Client: The target is a DUF4291 domain-containing protein, possibly just one domain of it, and the binder is a nanobody.

Target sequence: MKEQTIRAVYDDDTIIVYQAFNKNIAESAVNNQTFISPPFKKERMTWIKPSFLWMMYRSGWATKENQENILAIKIKRSGFEWAIKNSCLSHFDDSIHVSHDDWRERLQKSPVRIQWDPEKDIFLNPLNYRSIQIGLSGIAVEQYITDWIISIDNITEYCKQIHQLISENKINQATLLLPDEKEYY

Starting nanobody: QVQLVESGGGLVQPGGSLRLSCAASGFTGRILAMGWYRQAPGKQRELVARFRPYGGPKYADSVKGRFTISGDNAKNTVYLQMNSLKPEDTAVYYCNALIRESVEDLSVYDYWGQGTQVTVSS

Here is the predicted structure of the unmutated complex.
């Protein structure tokens, strides 16, 4: 079983999470320093990820449709920790859940889902430990956009620069530019 | 032509403070990373601190808690605030930057400043 490890850029009060969007949503979010509906869709579950390389894997280094803009979103640690505390696994796990019905009831009541997927190295190869994805819905989305967000930066050009260095086999320079993620406790 | 200019060095007593700055010019692109290395007489150049706009700062263990690196994107300048200085901090401090010279070309290059002397002596 691969180890579940949260790695992030954080300090005492804040943590960085990532999302990828099309241009309309990303520009609105940066200009307003939060997500505004429209174009943001508050009714949909929205997923935040503290892993930069997982975000690069998911978005294909910002090349996939509707994921052409990568946002680095600084949020309050209190919000991140609230999300974890109020979460339910997105899949049934008989080592954790009493029954399938118990899990389904928790899932329906929980405003937050978590999913553990393989972490990625700089070449997007899977590692033997996992990174977390956090799905926010309902009240969690409302708290996210009204209370948790401290700042939003569009980092798409930074992501493209790292990708270019990797493609040129300049791995030391690419590594220098990667976020300094550490274990989150 | 790309230039890195360091300033702010000098002589200071142990326990004192200095603030170094490094200004980059001569390019139309942007700075991807900027930092400080130091070299004492007879020793190899070592990393002191590195600033990245999106990747967070990084420090050598010997300076953590005493030195703070920060940047001013509008001026293409980074600062190293050095507090609680010790005689072992005596060295020539060199600015280093990884720079993308133009917006159209993703090629990047390392540049080095000429160095600024920091002397910590009682």
């Amino acid at each position: 079983m691969k180890e579940q490890t949260i790695r992030a850029v954080y300090d005492d009060d804040t943590i960085i999470v990532y999302q990828a969007f099309n241009k309309n949503i990303a520009e609105s979010a940066v200009n307003n320093q939060t997500f505004i509906s429209p174009p943001f869709k508050k009714e949909r579950m929205t997923w935040i990820k503290p892993s930069f390389l997982w975000m690069m894997y998911r978005s294909g280094w910002a090349t996939k449709e509707n994921q052409e803009n990568i946002l680095a979103i600084k949020i309050k640690r209190s919000g991140f920790e609230w999300a974890i505390k109020n979460s339910c696994l997105s899949h049934f796990d008989d080592s954790i859940h009493v029954s399938h019905d118990d899990w389904r009831e928790r899932l329906q009541k929980s405003p937050v889902r978590i999913q553990w997927d393989p972490e990625k190295d700089i070449f997007l190869n899977p590692l033997n430990y996992r990174s977390i994805q956090i799905g926010l819905s309902g009240i969690a989305v409302e708290q996210y956009i009204t209370d948790w967000i401290i700042s939003i930066d569009n980092i798409t050009e930074y992501c493209k620069q790292i990708h270019q260095l990797i493609s040129e086999n300049k791995i030391n320079q690419a590594t220098l530019l990667l976020p300094d993620e550490k274990e989150y406790y | 032509q790309v230039q890195l200019v360091e300033s702010g060095g000098g002589l200071v007593q142990p326990g004192g403070s200095l603030r170094l700055s490094c200004a980059a010019s001569g390019f139309t692109g942007r700075i991807l990373a900027m930092g400080w290395y130091r070299q004492a007489p007879g020793k190899q150049r070592e990393l002191v601190a590195r600033f990245r706009p999106y990747g967070g700062p990084k420090y050598a263990d010997s300076v953590k808690g005493r030195f703070t690196i920060s940047g001013d994107n509008a001026k293409n300048t980074v600062y190293l605030q050095m507090n609680s200085l010790k005689p072992e901090d005596t060295a020539v401090y060199y600015c280093n930057a990884l720079i993308r010279e133009s917006v159209e070309d993703l090629s990047v290059y390392d540049y080095w400043g000429q160095g600024t002397q920091v002397t910590v002596s009682s």

What does the site look like?

Consultant: It spans two helical stretches and nearby residues of the target, with hydrophobic Tyr158, Leu176 and Leu177, polar Gln161, and acidic Glu157 and Asp180. All three of the nanobody's binding loops, the CDRs, reach it. Numbering runs sequentially along each chain, not by an antibody scheme. The structures are computed, and each verdict on binding is a prediction from them, not a measurement. Each variant is compared with the working design, the best so far.

Client: What does Leu32Val do in CDR1?

Consultant: Predicted affinity is lower. Leu32 rests against the target's Gln161 and Leu177. The shorter valine may not reach them, but the variant has no reliable pose to confirm that.

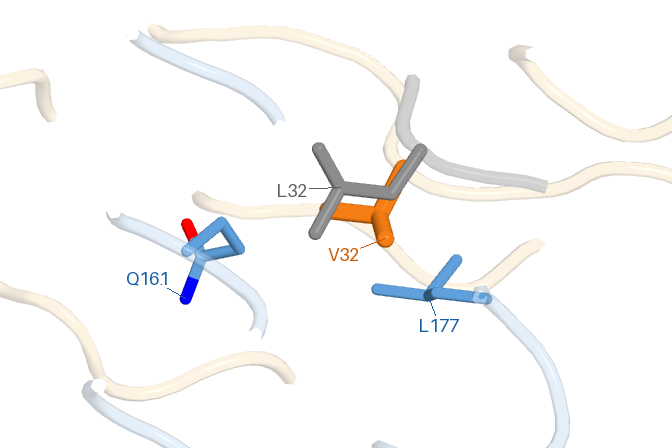
Leu32Val laid onto the earlier design's pose, with the old side chain gray, the new one orange, and target Gln161 and Leu177 blue. Throughout, dashed lines are the polar contacts of just the one model drawn; a bond that most other predictions lack is treated as absent in the text.

Client: And Tyr54Phe, in CDR2?

Consultant: Predicted affinity is about the same, so tyrosine stays. Either ring lies against target Ile155 and Tyr158, with phenylalanine trading Asp153 for Pro179. The hydroxyl seems to add little.

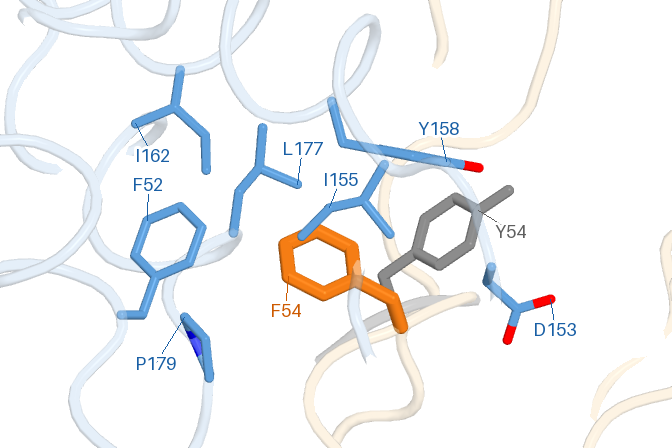
Tyr54Phe among target Asp153, Ile155, Tyr158 and Pro179.

Client: What about Gly55Ser, next door?

Consultant: It leaves predicted affinity essentially unchanged and is not kept. Glycine's backbone hydrogen bond to target Asp180 gives way to glancing contacts with Val9 and Leu177 through Pro179. Gains elsewhere may compensate: binder Arg30 forms a salt bridge with target Glu157, and binder Leu98 meets target Leu176.

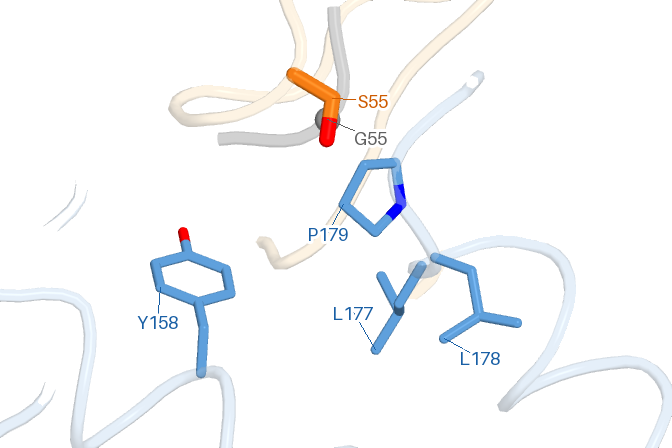
Gly55Ser beside target Tyr158, Leu177, Leu178 and Pro179.

Client: How does Arg30His/Tyr54Gln/Val108His fare, with a mutation in each CDR?

Consultant: Its predicted affinity is lower. Arg30 only grazes target Glu157, but Tyr54 provides ring packing, and Val108 sits against target Gln161 and Leu165. Polar replacements may suit those surfaces poorly, though the placement is uncertain and no single mutation can be blamed.

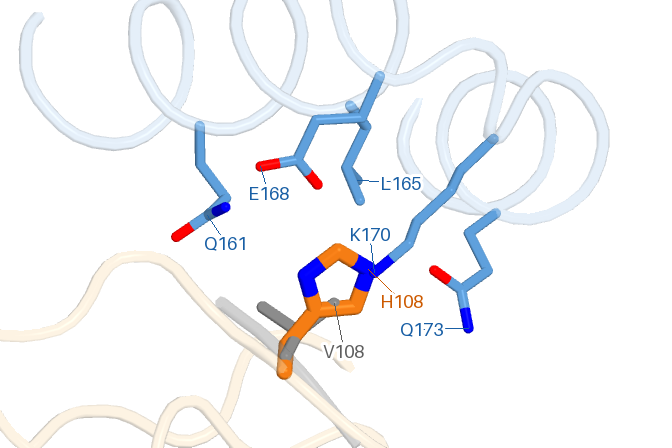
Val108His laid onto the earlier design's pose, near target Gln161, Leu165 and Lys170.

Client: And Tyr54His/Pro57Asp/Leu106Ala, across CDR2 and CDR3?

Consultant: Predicted affinity comes out lower, with no dependable pose. In the working design, Leu106 touches target Gln164 and hydrogen-bonds through its backbone to Gln161, while Pro57 skims target Asp180. Less packing at 54 and 106, or one acid near another, could each contribute.

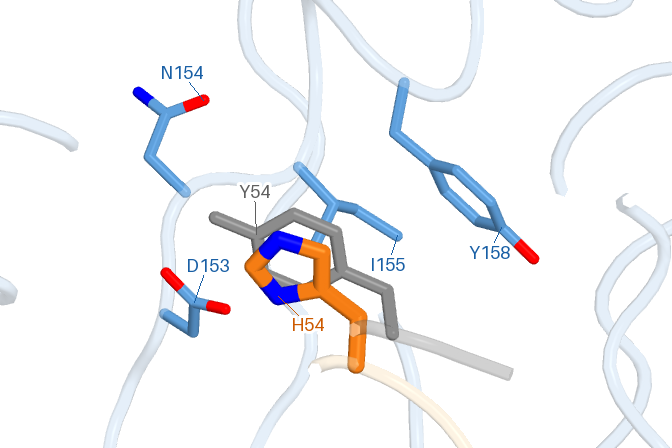
Tyr54His near target Asp153, Asn154, Ile155 and Tyr158.

Client: What of Arg30Thr/Ala33Val/Leu106His, in CDR1 and CDR3?

Consultant: This variant also has lower predicted affinity. Ala33 lies at the fringe of target Leu176 and Leu177, and it grows just as Arg30 loses its charge and Leu106 its aliphatic side chain. The modeled complex is too uncertain to show which matters.

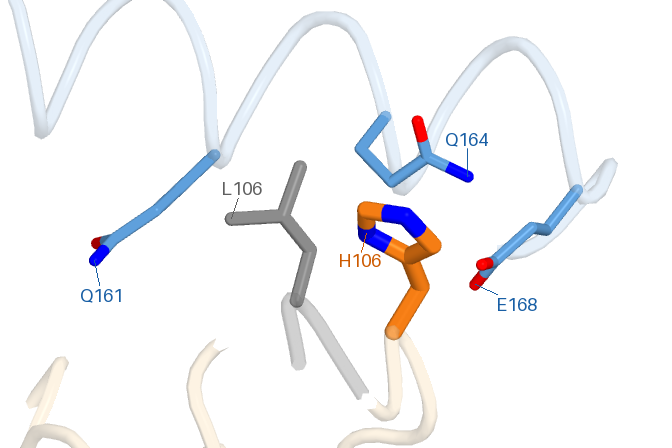
Leu106His near target Gln161, Gln164 and Glu168.

Client: What does Arg30Ser do alone?

Consultant: It lowers predicted affinity, and the nanobody cannot be placed with confidence. Arginine's faint contact with target Glu157 hardly explains that, although longer-range charge attraction might help in this design.

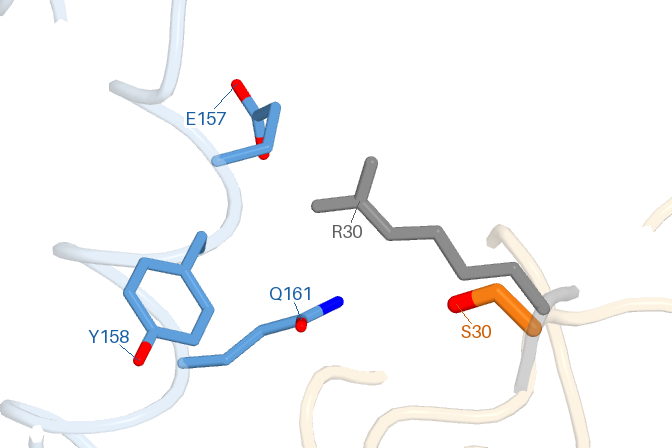
Arg30Ser near target Glu157, Tyr158 and Gln161.

Client: How about Arg50Glu, at the start of CDR2?

Consultant: Predicted affinity is lower, so the starting nanobody remains the working design. Arg50 leans on target Leu176. A negative charge may be unwelcome at a site that includes Asp180, but there is no trustworthy pose to check.

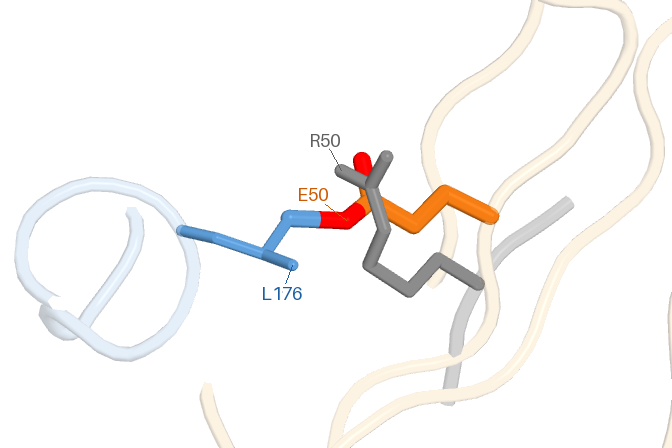
Arg50Glu beside target Leu176.

Client: And Arg50Ser?

Consultant: Predicted affinity is far higher, and this becomes the working design. Serine still touches target Leu176, while the surrounding contacts shift. Binder Ala33 settles against Leu176, Lys58 forms a salt bridge with target Asp180, and the Val108 backbone hydrogen-bonds to target Lys170. The binder gives up Tyr54's contact with Asp153 and the backbone hydrogen bonds of Gly55 and Leu106. Given the glutamate result, the likely lesson is that a small, neutral residue lets the nanobody seat better.

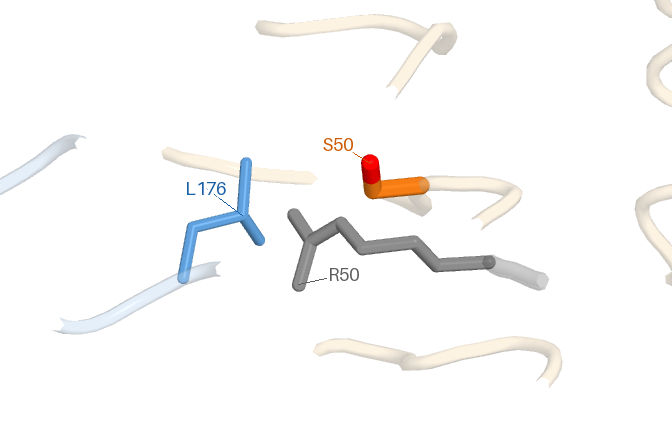
Arg50Ser beside target Leu176.

Client: What happens with Leu32Asn in CDR1?

Consultant: The variant is lower in predicted affinity and is set aside. Asparagine keeps leucine's contact with target Leu177 but loses Gln161. A new salt bridge from binder Arg30 to target Glu157 apparently does not make up for it.

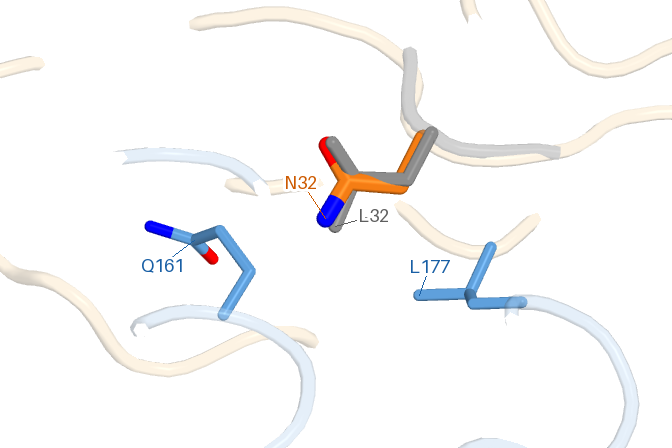
Leu32Asn with target Gln161 and Leu177.

Client: What about Gly55Trp in CDR2?

Consultant: Predicted affinity is higher, and the mutation is carried forward. Glycine now only brushes target Asp180, whereas tryptophan lies against the target's Tyr18, Phe52, Tyr158, Leu178 and Pro179. It also hydrogen-bonds to Tyr158 and the Leu177 backbone. Nearby, binder Pro53 gains contact with Tyr158, and Tyr54 regains Asp153. The large ring seems to fill a mostly hydrophobic patch that glycine or serine cannot cover.

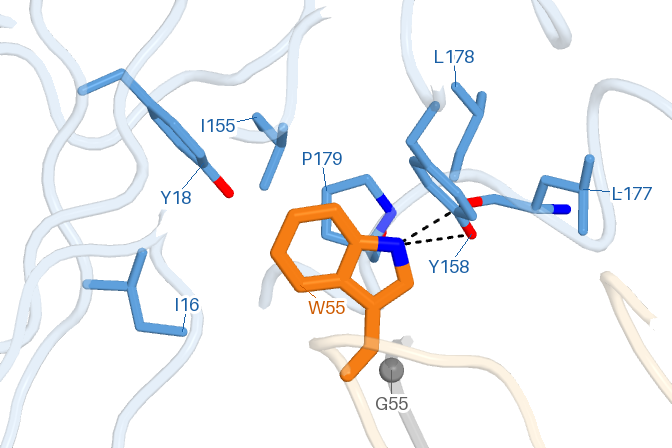
Gly55Trp among target Tyr18, Tyr158, Leu177, Leu178 and Pro179.

Client: And Ala33Val by itself, in CDR1?

Consultant: That gives lower predicted affinity. Alanine touches target Leu176; valine adds Leu177, but binder Leu32 loses its own contact there. The extra bulk may simply displace a useful neighbor.

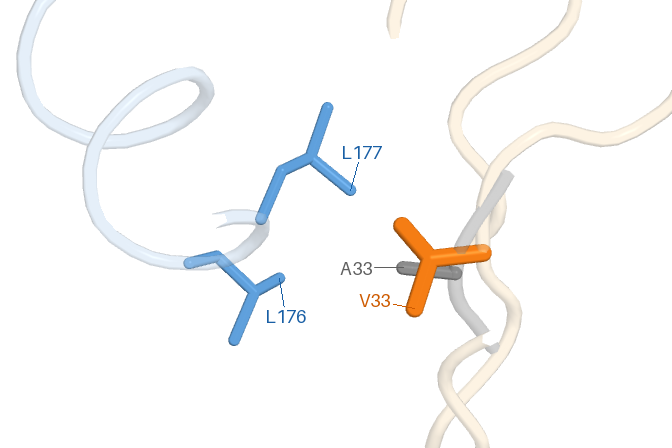
Ala33Val beside target Leu176 and Leu177.

Client: How does Arg52Ile do in CDR2?

Consultant: Predicted affinity is far lower. Binder Arg52 hydrogen-bonds to the backbone of target Leu176 and Leu178 and pairs with Asp180. Isoleucine rests on Tyr158 and Leu177, but its side chain can make none of those polar links. The loop's other contacts also change: Pro53 and Tyr54 leave target Tyr158, Tyr54 picks up target Ala72 and a hydrogen bond to Asp153, and Trp55 loses its bond to Leu177. Arginine appears to anchor CDR2.

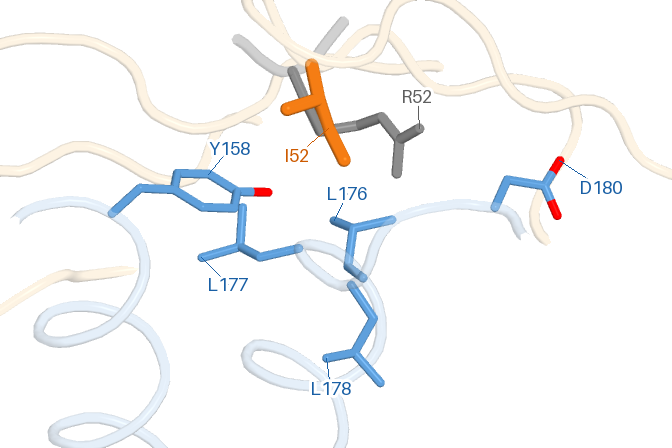
Arg52Ile among target Tyr158, Leu176, Leu177, Leu178 and Asp180.

Client: What about Arg30Ser/Leu32Asn/Pro53Arg, across CDR1 and CDR2?

Consultant: Together they give higher predicted affinity, and all three enter the working design. Arg53 exchanges proline's contact with target Tyr158 for a salt bridge to Glu157, which Ser30 only grazes. Asn32 keeps target Leu177, adds Tyr158 and hydrogen-bonds to Gln161. Binder Leu106 meets target Lys160 and recovers its bond to Gln161, while Ala33 loses Leu176 and Val108 loses Lys170.

Arg30Ser and Leu32Asn each lower predicted affinity alone in earlier designs, so context seems to matter. Arg53 may replace the positive charge near Glu157, but no variant isolates Pro53Arg.

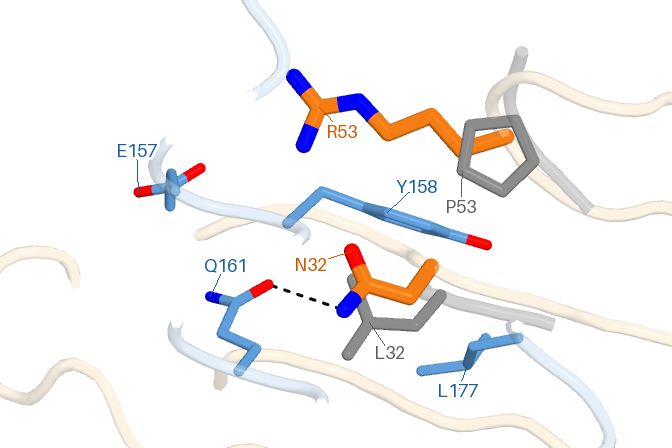
Leu32Asn and Pro53Arg with target Glu157, Tyr158, Gln161 and Leu177.

Client: And Asn32Ser/Arg53Leu/Trp55Asn, in the same loops?

Consultant: Here predicted affinity is much lower. Ser32 retains only the hydrogen bond to target Gln161, and Leu53 loses the salt bridge without finding a steady partner. Asn55 still touches and bonds to target Tyr158 but leaves the rest of tryptophan's patch. Binder Leu106 also comes off Gln161. The shares of these losses cannot be separated.

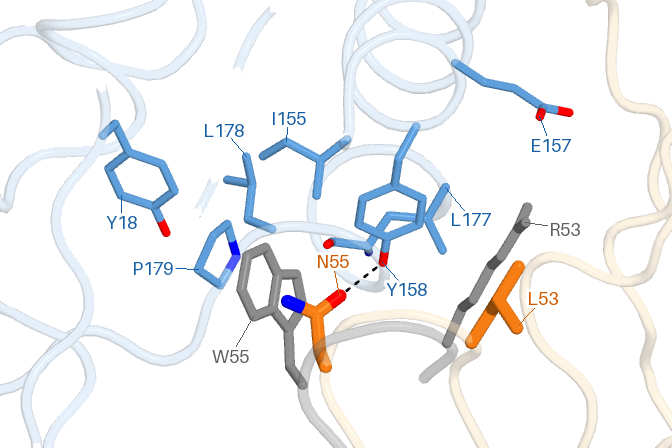
Trp55Asn and Arg53Leu near target Tyr18, Glu157, Tyr158 and Pro179.

Client: What does the reversal Trp55Gly do?

Consultant: It leaves predicted affinity far lower. In the working design, tryptophan covers target Ile16, Tyr18, Tyr158, Leu178 and Pro179, whereas glycine makes no lasting contact. This single mutation supports tryptophan as a major contributor.

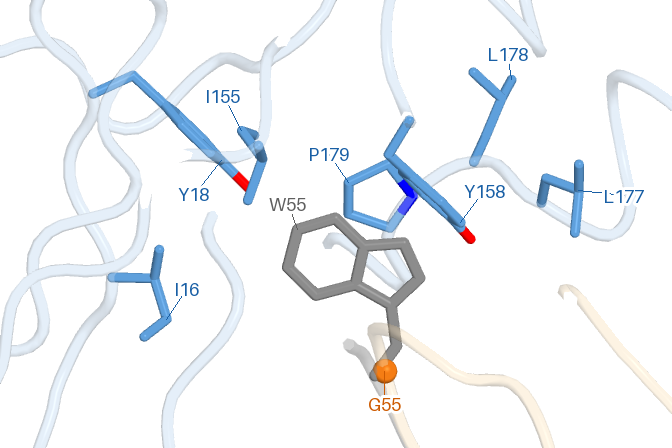
Trp55Gly among target Ile16, Tyr18, Tyr158, Leu178 and Pro179.

Client: How about Arg100Asn in CDR3?

Consultant: Predicted affinity holds about level, and arginine stays. Asparagine lies against target Gln161 instead of Glu157, and the salt bridges from both binder Arg100 and Arg53 disappear. New packing of Arg53 on target Tyr158 and Leu106 on target Gln164 may compensate, or those bridges may be worth little.

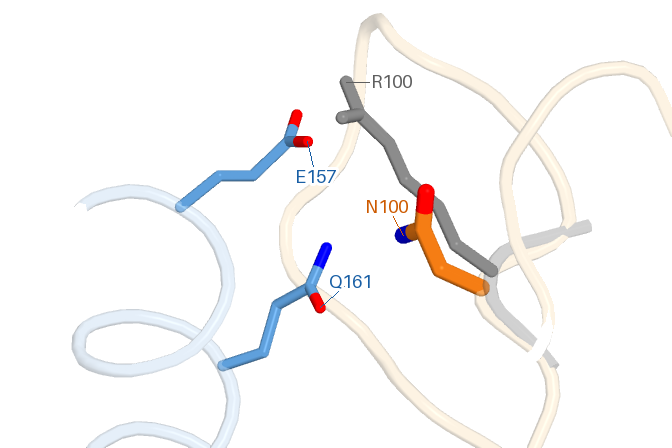
Arg100Asn with target Glu157 and Gln161.

Client: And Leu106Val, also in CDR3?

Consultant: There is no real change in predicted affinity, so leucine remains. Leucine contacts target Glu157, Lys160 and Gln161; valine keeps only Lys160, and binder Arg53 loses its salt bridge. The contacts do not explain why this costs so little.

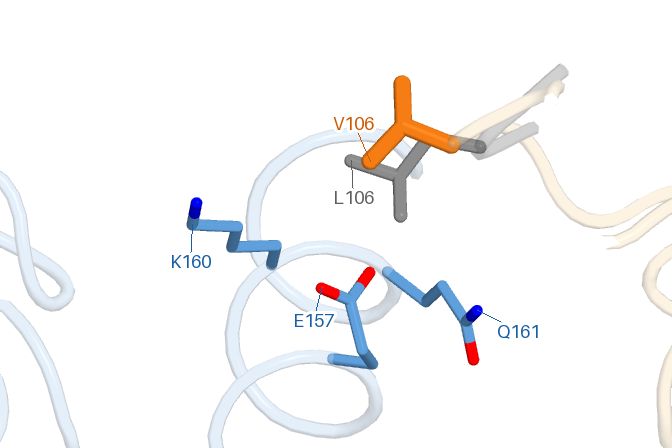
Leu106Val near target Glu157, Lys160 and Gln161.

Client: Which design comes out best overall?

Consultant: The one carrying Arg30Ser/Leu32Asn/Arg50Ser/Pro53Arg/Gly55Trp. Its predicted affinity is far higher than the starting nanobody's, and its interface is modeled with confidence.

Final sequence: QVQLVESGGGLVQPGGSLRLSCAASGFTGSINAMGWYRQAPGKQRELVASFRRYWGPKYADSVKGRFTISGDNAKNTVYLQMNSLKPEDTAVYYCNALIRESVEDLSVYDYWGQGTQVTVSS

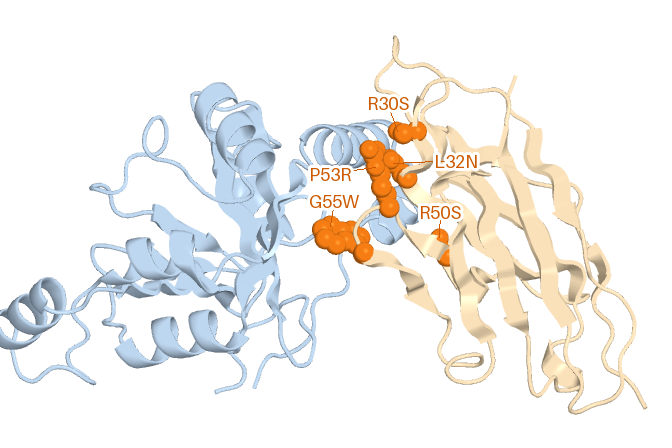
The whole final complex, with the target pale blue, the binder pale orange, and side chains that differ from the start as orange spheres.

Client: So what does this target want from a binder?

Consultant: The predictions favor an interface carried by CDR2. That means a small, neutral serine at 50 beside target Leu176, arginine at 52 to engage the target's backbone and Asp180, and tryptophan at 55 over the patch around target Tyr18, Tyr158 and Pro179. Either tyrosine or phenylalanine serves at 54. Binder Ser30, Asn32 and Arg53 are favored as a set, near target Glu157 and Gln161. CDR3 looks more forgiving, accepting asparagine at 100 or valine at 106, and the salt bridges to Glu157 appear dispensable.

The predictions argue against glutamate or a bulky arginine at binder position 50, isoleucine at 52, a small residue at 55, valine at 32 or 33, and taking Ser30 or Asn32 without the rest of their set.